Design review of a minibinder against the glutamate mutase sigma subunit

The target is the glutamate mutase sigma subunit from Pseudomonadota.

Target sequence: MMAFNKTVLLMTVPSDSHSWNLVFMEFLLNDFGYKVDNMGPNTPMDEVIERLHSHGYAMVVVSTVNGHGYIEGTQLARRIRSETKHAEALYIGGKICTENDARTIAQHSDTLMAAGFDEVFDDSVANSFDAFQRLVSAQLYPTYLEKRVAG

Starting binder sequence: SRSFRILSNELLRVQRDEDGNVIRFYSMDVESERGNVFRVYHASLTADEDDDPEDGPQYGIVLAEDGTVRPLKDGASSYEEMLDLVADVIAELD

Modelled complex:
Amino acid sequence: MMAFNKTVLLMTVPSDSHSWNLVFMEFLLNDFGYKVDNMGPNTPMDEVIERLHSHGYAMVVVSTVNGHGYIEGTQLARRIRSETKHAEALYIGGKICTENDARTIAQHSDTLMAAGFDEVFDDSVANSFDAFQRLVSAQLYPTYLEKRVAG
Amino acid sequence: SRSFRILSNELLRVQRDEDGNVIRFYSMDVESERGNVFRVYHASLTADEDDDPEDGPQYGIVLAEDGTVRPLKDGASSYEEMLDLVADVIAELD
């Protein structure tokens, strides 16, 4: 068995009522070999904290498309890092803010990472989906396999 | 569009959103004129369970065999318009 199936906790921010982005992300993560615990739209932060106290996950993924992800994502990351022992990857992606200025997007990404995200995949950044795919696939297929296949 | 052919289109999930709209999620395999296969995850939104899922907002993403992913940005207002977006993405990736 050369691949490991691990569980991802998938969520959005409390103000985001969109569900289609979460379901598409679930389908993608399933294709990559992960199992997904999909918390659904309008994810309450208290429920995330509770889930992380009671379960271990390979990573936590925040997918948001309503433009409020910068503010609410910052709050969420700070709570996860201060109130739980989740040390594994924490990612956010989608339409994170309503601004399209590259400097503002980079500043928001820096703030999100300072708050606790390990990577930020903003839809306004070229090839962000490709970067996400490569990152999460590498975590599932250990380096030992890549060495043996000459990858 | 005629730039690809649909190999399959399977309904995977039906749910309701916060406003009570019906959202249907599909997995669609398509083959380009060059013979490459793409997976399209797409969703239709309707106000009522009896509404035609092809007559309303469509959302989706395209997955290539090499793992490249492209969203169907801005969505579409009908299934036929969604297929035009898929053709555009395939033309870019193929």

None of these binders has been made or tested, so every structure and outcome described here is a prediction.

The first candidate carries Glu18Ala, Arg24Pro, Tyr41Phe and Tyr59Ser. In the starting binder, Glu18 grazes the target's Ser17 and Asn42, and Arg24 makes no lasting contact. Tyr41 lies against target Phe24, Phe27 and Asp31, hydrogen-bonding to the last, while Tyr59 covers Trp20 and Phe24. Together, the mutations greatly weaken predicted binding, and no reliable complex emerges. The missing hydroxyl at 41, the lost ring at 59 and a proline within a strand could each contribute.

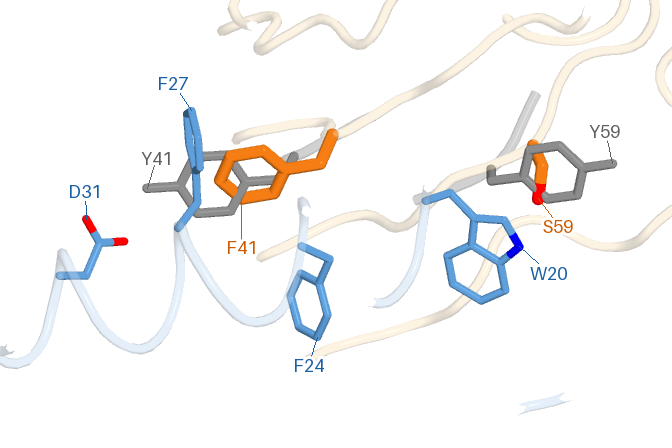
Tyr41Phe and Tyr59Ser near target Trp20, Phe24, Phe27 and Asp31, with old side chains gray, new ones orange and target residues blue. The close-ups each come from a single predicted structure, whose polar contacts are dashed; some don't hold up in repeat predictions, and the text doesn't count them.

The next candidate makes only Tyr59Met, replacing the strand 4 ring that rests on target Trp20 and Phe24. Under this mutation, the interface is expected to become stronger. Methionine keeps both partners, so the contacts alone do not explain the gain, though a flexible nonpolar chain may fit the aromatic rings more easily. This candidate becomes the parent sequence, on which further mutations are made.

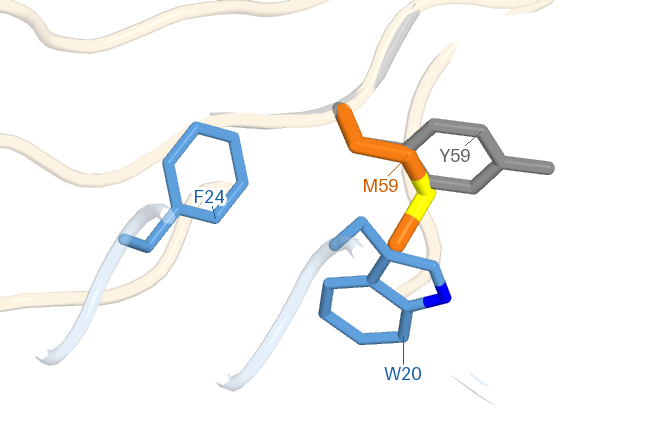
Tyr59Met beside target Trp20 and Phe24.

Arg13Gly and Gly67Ala come next. The binder's Arg13 forms a salt bridge with target Glu26, and the backbone of Gly67 hydrogen-bonds to target Gln133. The pair leaves the design a much weaker binder in the model, with no dependable placement. Glycine cannot make the salt bridge, and alanine may resist a backbone shape that glycine allows at 67.

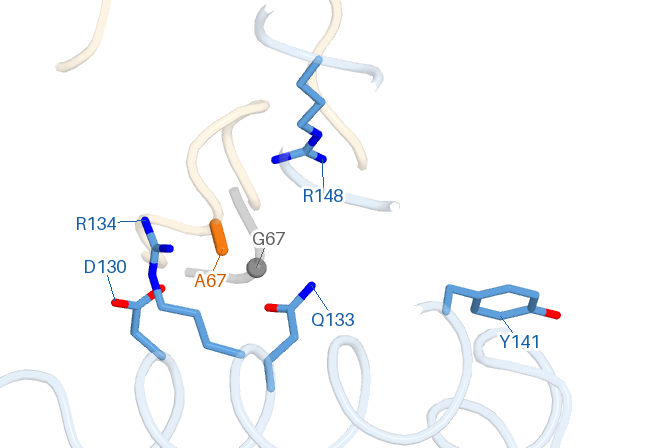
Gly67Ala with target Asp130, Gln133 and Arg134 among the residues drawn.

Another candidate combines Gln15Arg, Ile61Phe, Leu63Met and Arg70Tyr. In the parent sequence, Gln15 hydrogen-bonds to target Ser19, Ile61 meets Phe24 and Leu28, Leu63 leans on Asp31, and Arg70 pairs with Asp130. What these mutations produce is far weaker predicted binding. The binder's position becomes uncertain, perhaps because polar links are disturbed at both edges while a larger ring crowds the middle.

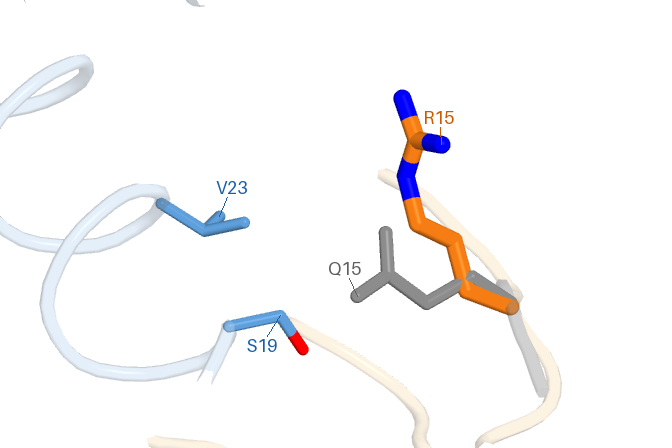
Gln15Arg near target Ser19 and Val23.

Asp29Glu and Ala64Pro alter binder strand residues that have no stable contact with the target. Computationally, this candidate binds very unfavorably compared with the parent sequence. Neither new residue engages the target, yet the binder shifts, Ile61 leaves target Leu28, and Arg70 loses its salt bridge to Asp130. Proline lacks a backbone hydrogen-bond donor and may distort strand 4, although it is not tried alone.

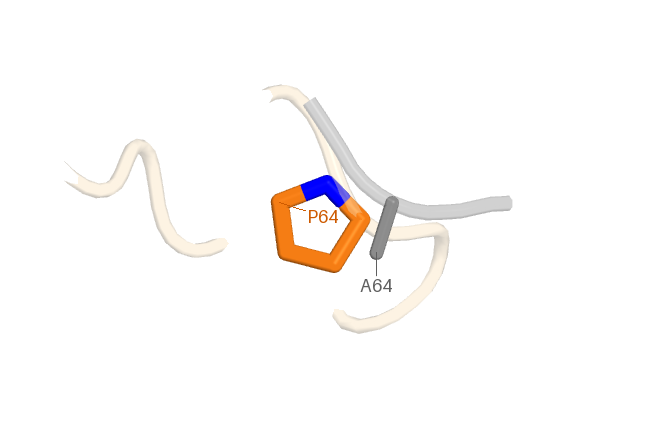
Ala64Pro, with no target residue close enough to draw.

Ala87Ser changes a residue in the binder's helix, out of contact with the target. It has essentially no effect on predicted binding. The serine makes no contact either, which probably explains the tolerance, and the parent sequence keeps alanine.

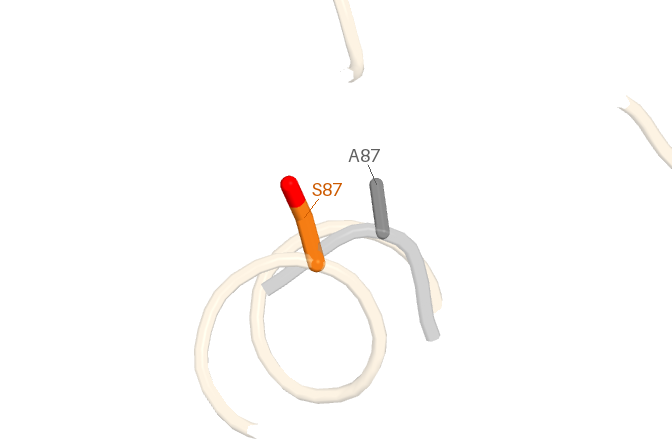
Ala87Ser, with no target residue in drawing range.

The following candidate brings together Phe25Trp, Tyr41Phe, Gly60Ser and Val69Thr. The binder's Phe25 sits against target Trp20, Val23, Phe24 and Phe27, and Tyr41 supplies the hydrogen bond to Asp31. Gly60 brushes target Phe24, and Val69 meets Leu28 and Phe129. Under these mutations, the modelled interface becomes much weaker, and no trustworthy arrangement is found. Extra bulk at 25, the lost hydroxyl at 41 and polar groups beside a hydrophobic surface are all plausible causes.

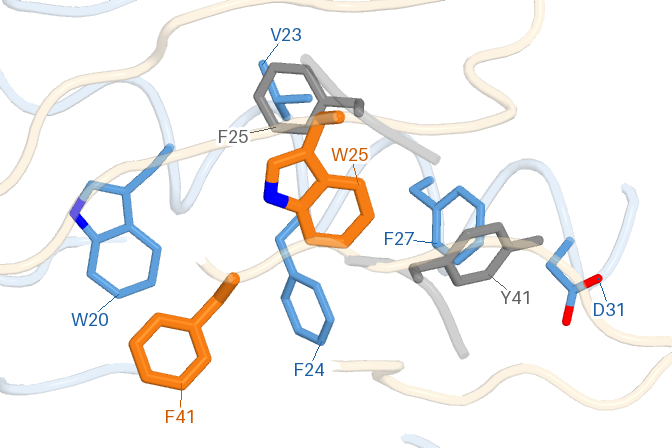
Phe25Trp and Tyr41Phe near target Trp20, Val23, Phe24, Phe27 and Asp31.

Phe25Thr alone replaces the strand 2 ring that spans target Trp20, Val23, Phe24 and Phe27. It leaves the design a far weaker predicted binder, without a convincing docked position. A short, partly polar side chain presumably cannot cover this broad aromatic patch. Because nothing else changes, the loss can be assigned to position 25.

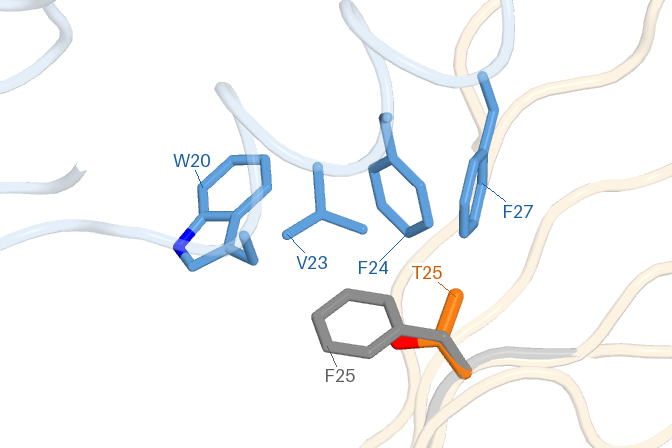
Phe25Thr facing target Trp20, Val23, Phe24 and Phe27.

Next come Asp29Glu, Met59Phe, Ile61Trp and Asp66Trp. The binder's Asp29 has no regular partner on the target, Met59 contacts Trp20 and Phe24, Ile61 contacts Phe24 and Leu28, and Asp66 only skims Gln133. The result is much weaker computed binding, and the model cannot place the binder with any assurance. The added rings may overfill the interface, particularly at neighboring positions 59 and 61.

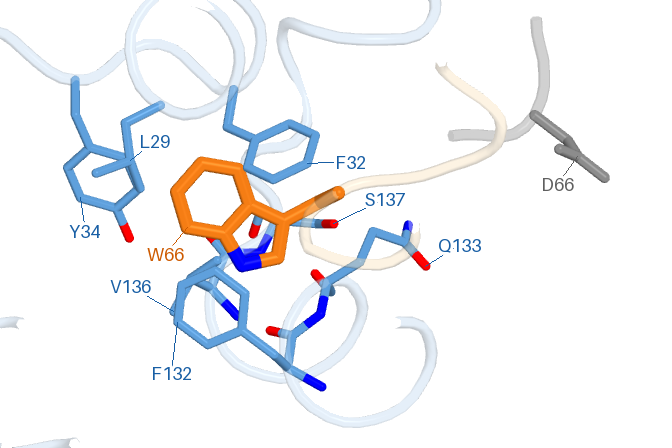
Asp66Trp with target Phe32, Tyr34, Phe132 and Gln133 among the residues drawn.

Ile61Val and Pro71Trp are tried together. The binder's Ile61 touches target Phe24 and Leu28, while Pro71, on strand 5, makes no sustained contact. In the computation, this candidate binds favorably compared with the parent sequence. Val61 keeps Phe24 but loses Leu28, and Trp71 reaches target Phe24, Met25, Leu28 and Phe129. The indole probably covers hydrophobic surface that proline left unused, and valine may give it room, though the two effects are not separated. Both mutations enter the parent sequence.

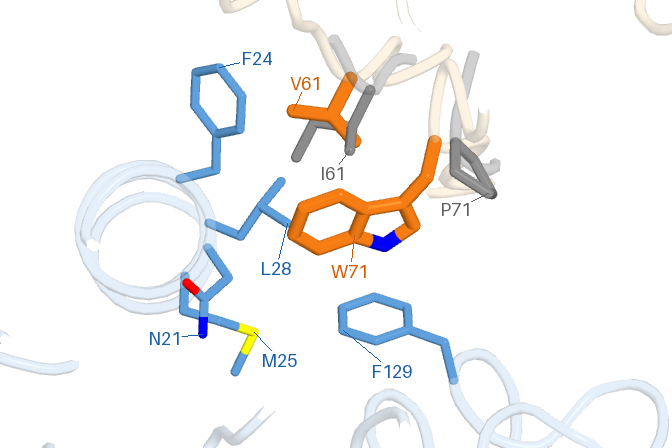
Pro71Trp and Ile61Val beside target Asn21, Phe24, Met25, Leu28 and Phe129.

A further candidate carries Arg13Leu, Val61Leu, Val69Leu and Arg70Ser. The binder's arginines form salt bridges to target Glu26 and Asp130, respectively, while Val61 touches Phe24 and Val69 touches Leu28 and Phe129. The combination sharply weakens predicted binding and yields no credible complex. Neither salt bridge can form, and the longer leucines may crowd the region around the binder's Trp71.

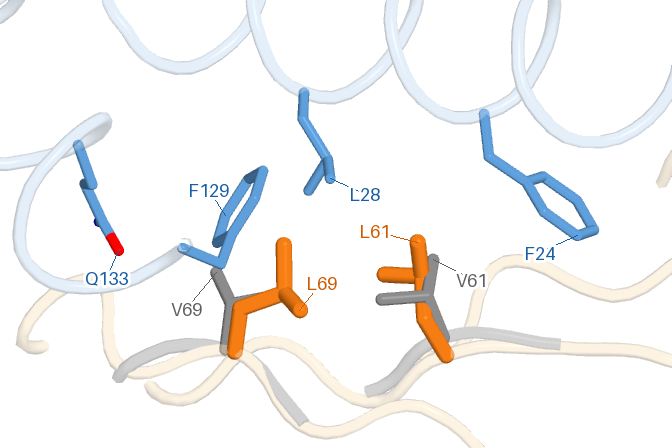
Val69Leu and Val61Leu near target Phe24, Leu28, Phe129 and Gln133.

Arg13Leu is then tried alone, at the strand 1 position paired with target Glu26. Under this mutation, the interface is predicted to become much weaker. Leu13 settles against target Phe27, but that nonpolar contact apparently cannot replace the charge pair. Losing this arginine may therefore account for part of the decline in the earlier candidates that replace it.

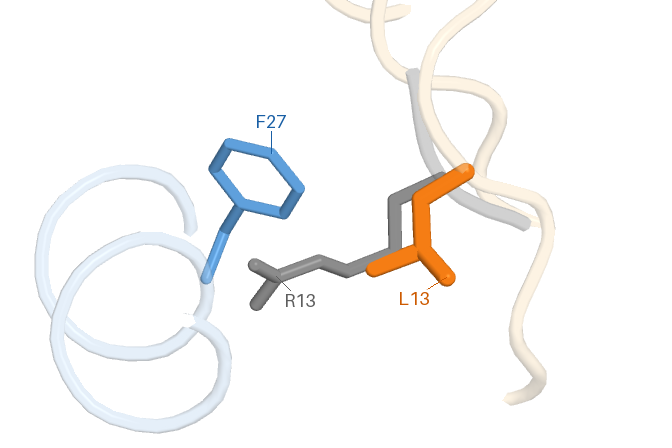
Arg13Leu beside target Phe27.

Leu12Phe, Glu18Tyr, Tyr41Met and Gly67Gln form the next candidate. The binder's Leu12 rests on target Phe27, and Glu18 grazes Ser17 and Asn42. Tyr41 contacts target Phe24, Phe27, Leu28 and Asp31, hydrogen-bonding to the aspartate, and Gly67 bonds to Gln133 through its backbone. These mutations leave the design a much weaker binder by prediction. Phe12 adds target Val23, Tyr18 remains a glancing contact, and Gln67 hydrogen-bonds to Gln133. Met41 keeps the hydrophobic partners but loses Asp31. The binder also shifts, separating its Phe25 from target Phe27 and its Met59 from target Phe24, so the local gains seem to come at the expense of the central fit.

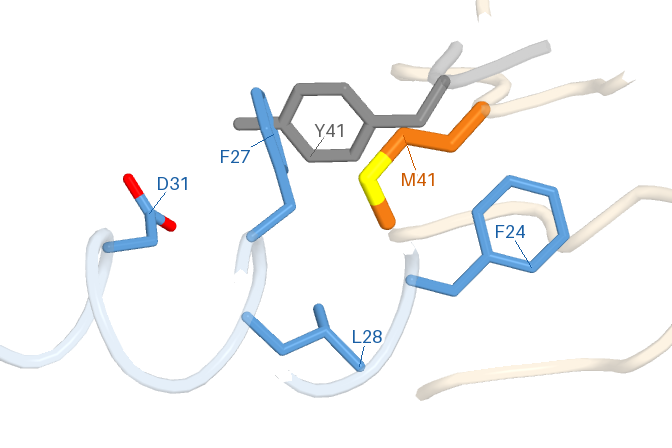
Tyr41Met near target Phe24, Phe27, Leu28 and Asp31.

Arg39Lys changes a binder residue on strand 3 that only just reaches target Asp31. It produces practically unaltered predicted binding. Lysine retains both the charge and the faint contact, so there is probably little to gain or lose, and the parent sequence keeps arginine.

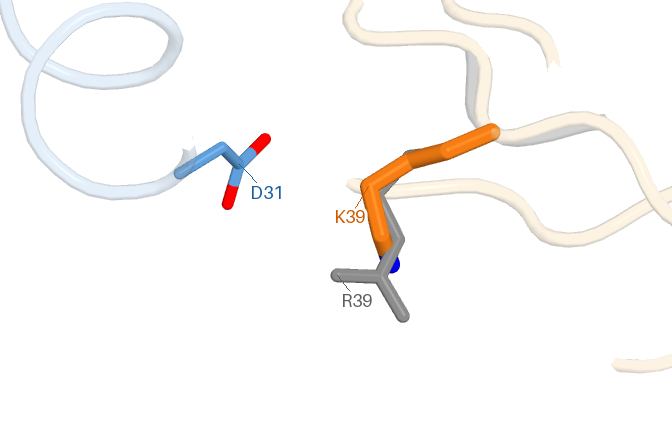
Arg39Lys near target Asp31.

Another candidate combines Ile23Glu, Leu45Tyr, Glu65Pro and Glu80Asp. The binder's Ile23 brushes target Ser19 and Trp20, Leu45 lies against Trp20, and neither glutamate holds a contact. Computationally, it binds favorably compared with the parent sequence. Glu23 remains marginal, Tyr45 touches Trp20 only lightly, and Pro65 and Asp80 stay clear of the target. Elsewhere, the binder's Glu18 gains a hydrogen bond to target Ser17 and its Lys73 gains one to the backbone of Asp123, while Phe25 loses Phe27. The benefit thus appears indirect, perhaps from a loop stiffened by proline, but no single mutation can be credited. All four join the parent sequence.

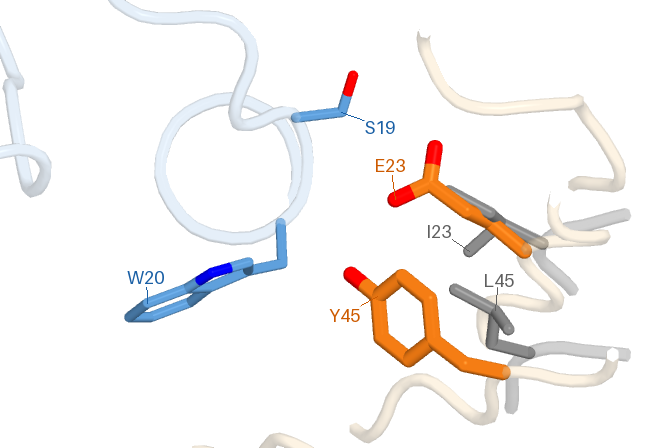
Ile23Glu and Leu45Tyr near target Ser19 and Trp20.

Lys73Asn replaces the binder loop residue that holds target Asp123 through a salt bridge and a hydrogen bond to its backbone. The mutation has no appreciable effect on predicted binding. Asn73 merely grazes Asp123, and the binder's Trp71 loses target Met25, suggesting that these peripheral contacts contribute little. The parent sequence keeps lysine.

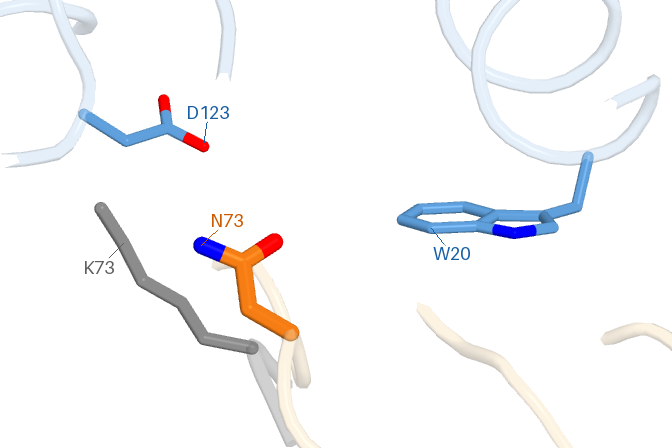
Lys73Asn near target Trp20 and Asp123.

The best design carries Ile23Glu, Leu45Tyr, Tyr59Met, Ile61Val, Glu65Pro, Pro71Trp and Glu80Asp. It is predicted to bind far better than the starting binder, and its interface is modelled with confidence.

Final binder sequence: SRSFRILSNELLRVQRDEDGNVERFYSMDVESERGNVFRVYHASYTADEDDDPEDGPQMGVVLAPDGTVRWLKDGASSYDEMLDLVADVIAELD

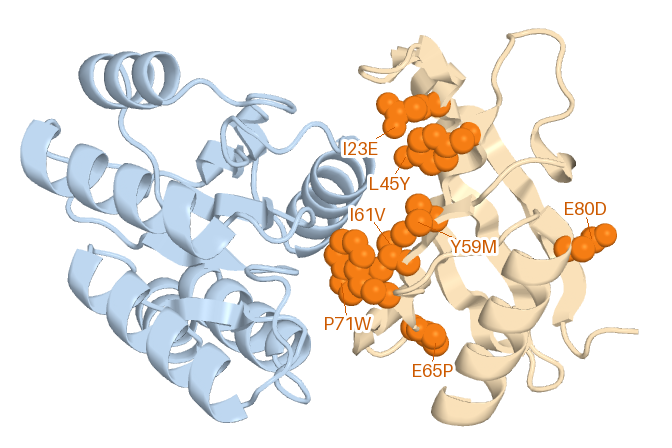
The final complex, with the target pale blue, the binder pale orange and side chains that differ from the start as orange spheres.

The predictions favor a binder sheet that closely covers the target's hydrophobic helical surface of Trp20, Val23, Phe24, Phe27 and Leu28, extending to Phe129. On the binder, that means phenylalanine at 25, flexible methionine at 59, and compact valine at 61 paired with tryptophan at 71, supported by the nonpolar Leu12, Ala43, Leu63 and Val69. Around this core, they favor arginine at 13 for target Glu26. The best design also keeps Tyr41 for target Asp31, Gln15 for Ser19, Arg70 for Asp130 and Gly67 for Gln133, although these are only ever changed alongside other residues. Positions 39, 73 and 87 tolerate the substitutions tried.

The clearest things to avoid are a small polar residue at 25 and loss of the positive charge at 13. With less certainty, the predictions also disfavor enlarging 61, removing the hydroxyl at 41 and introducing proline into the strands.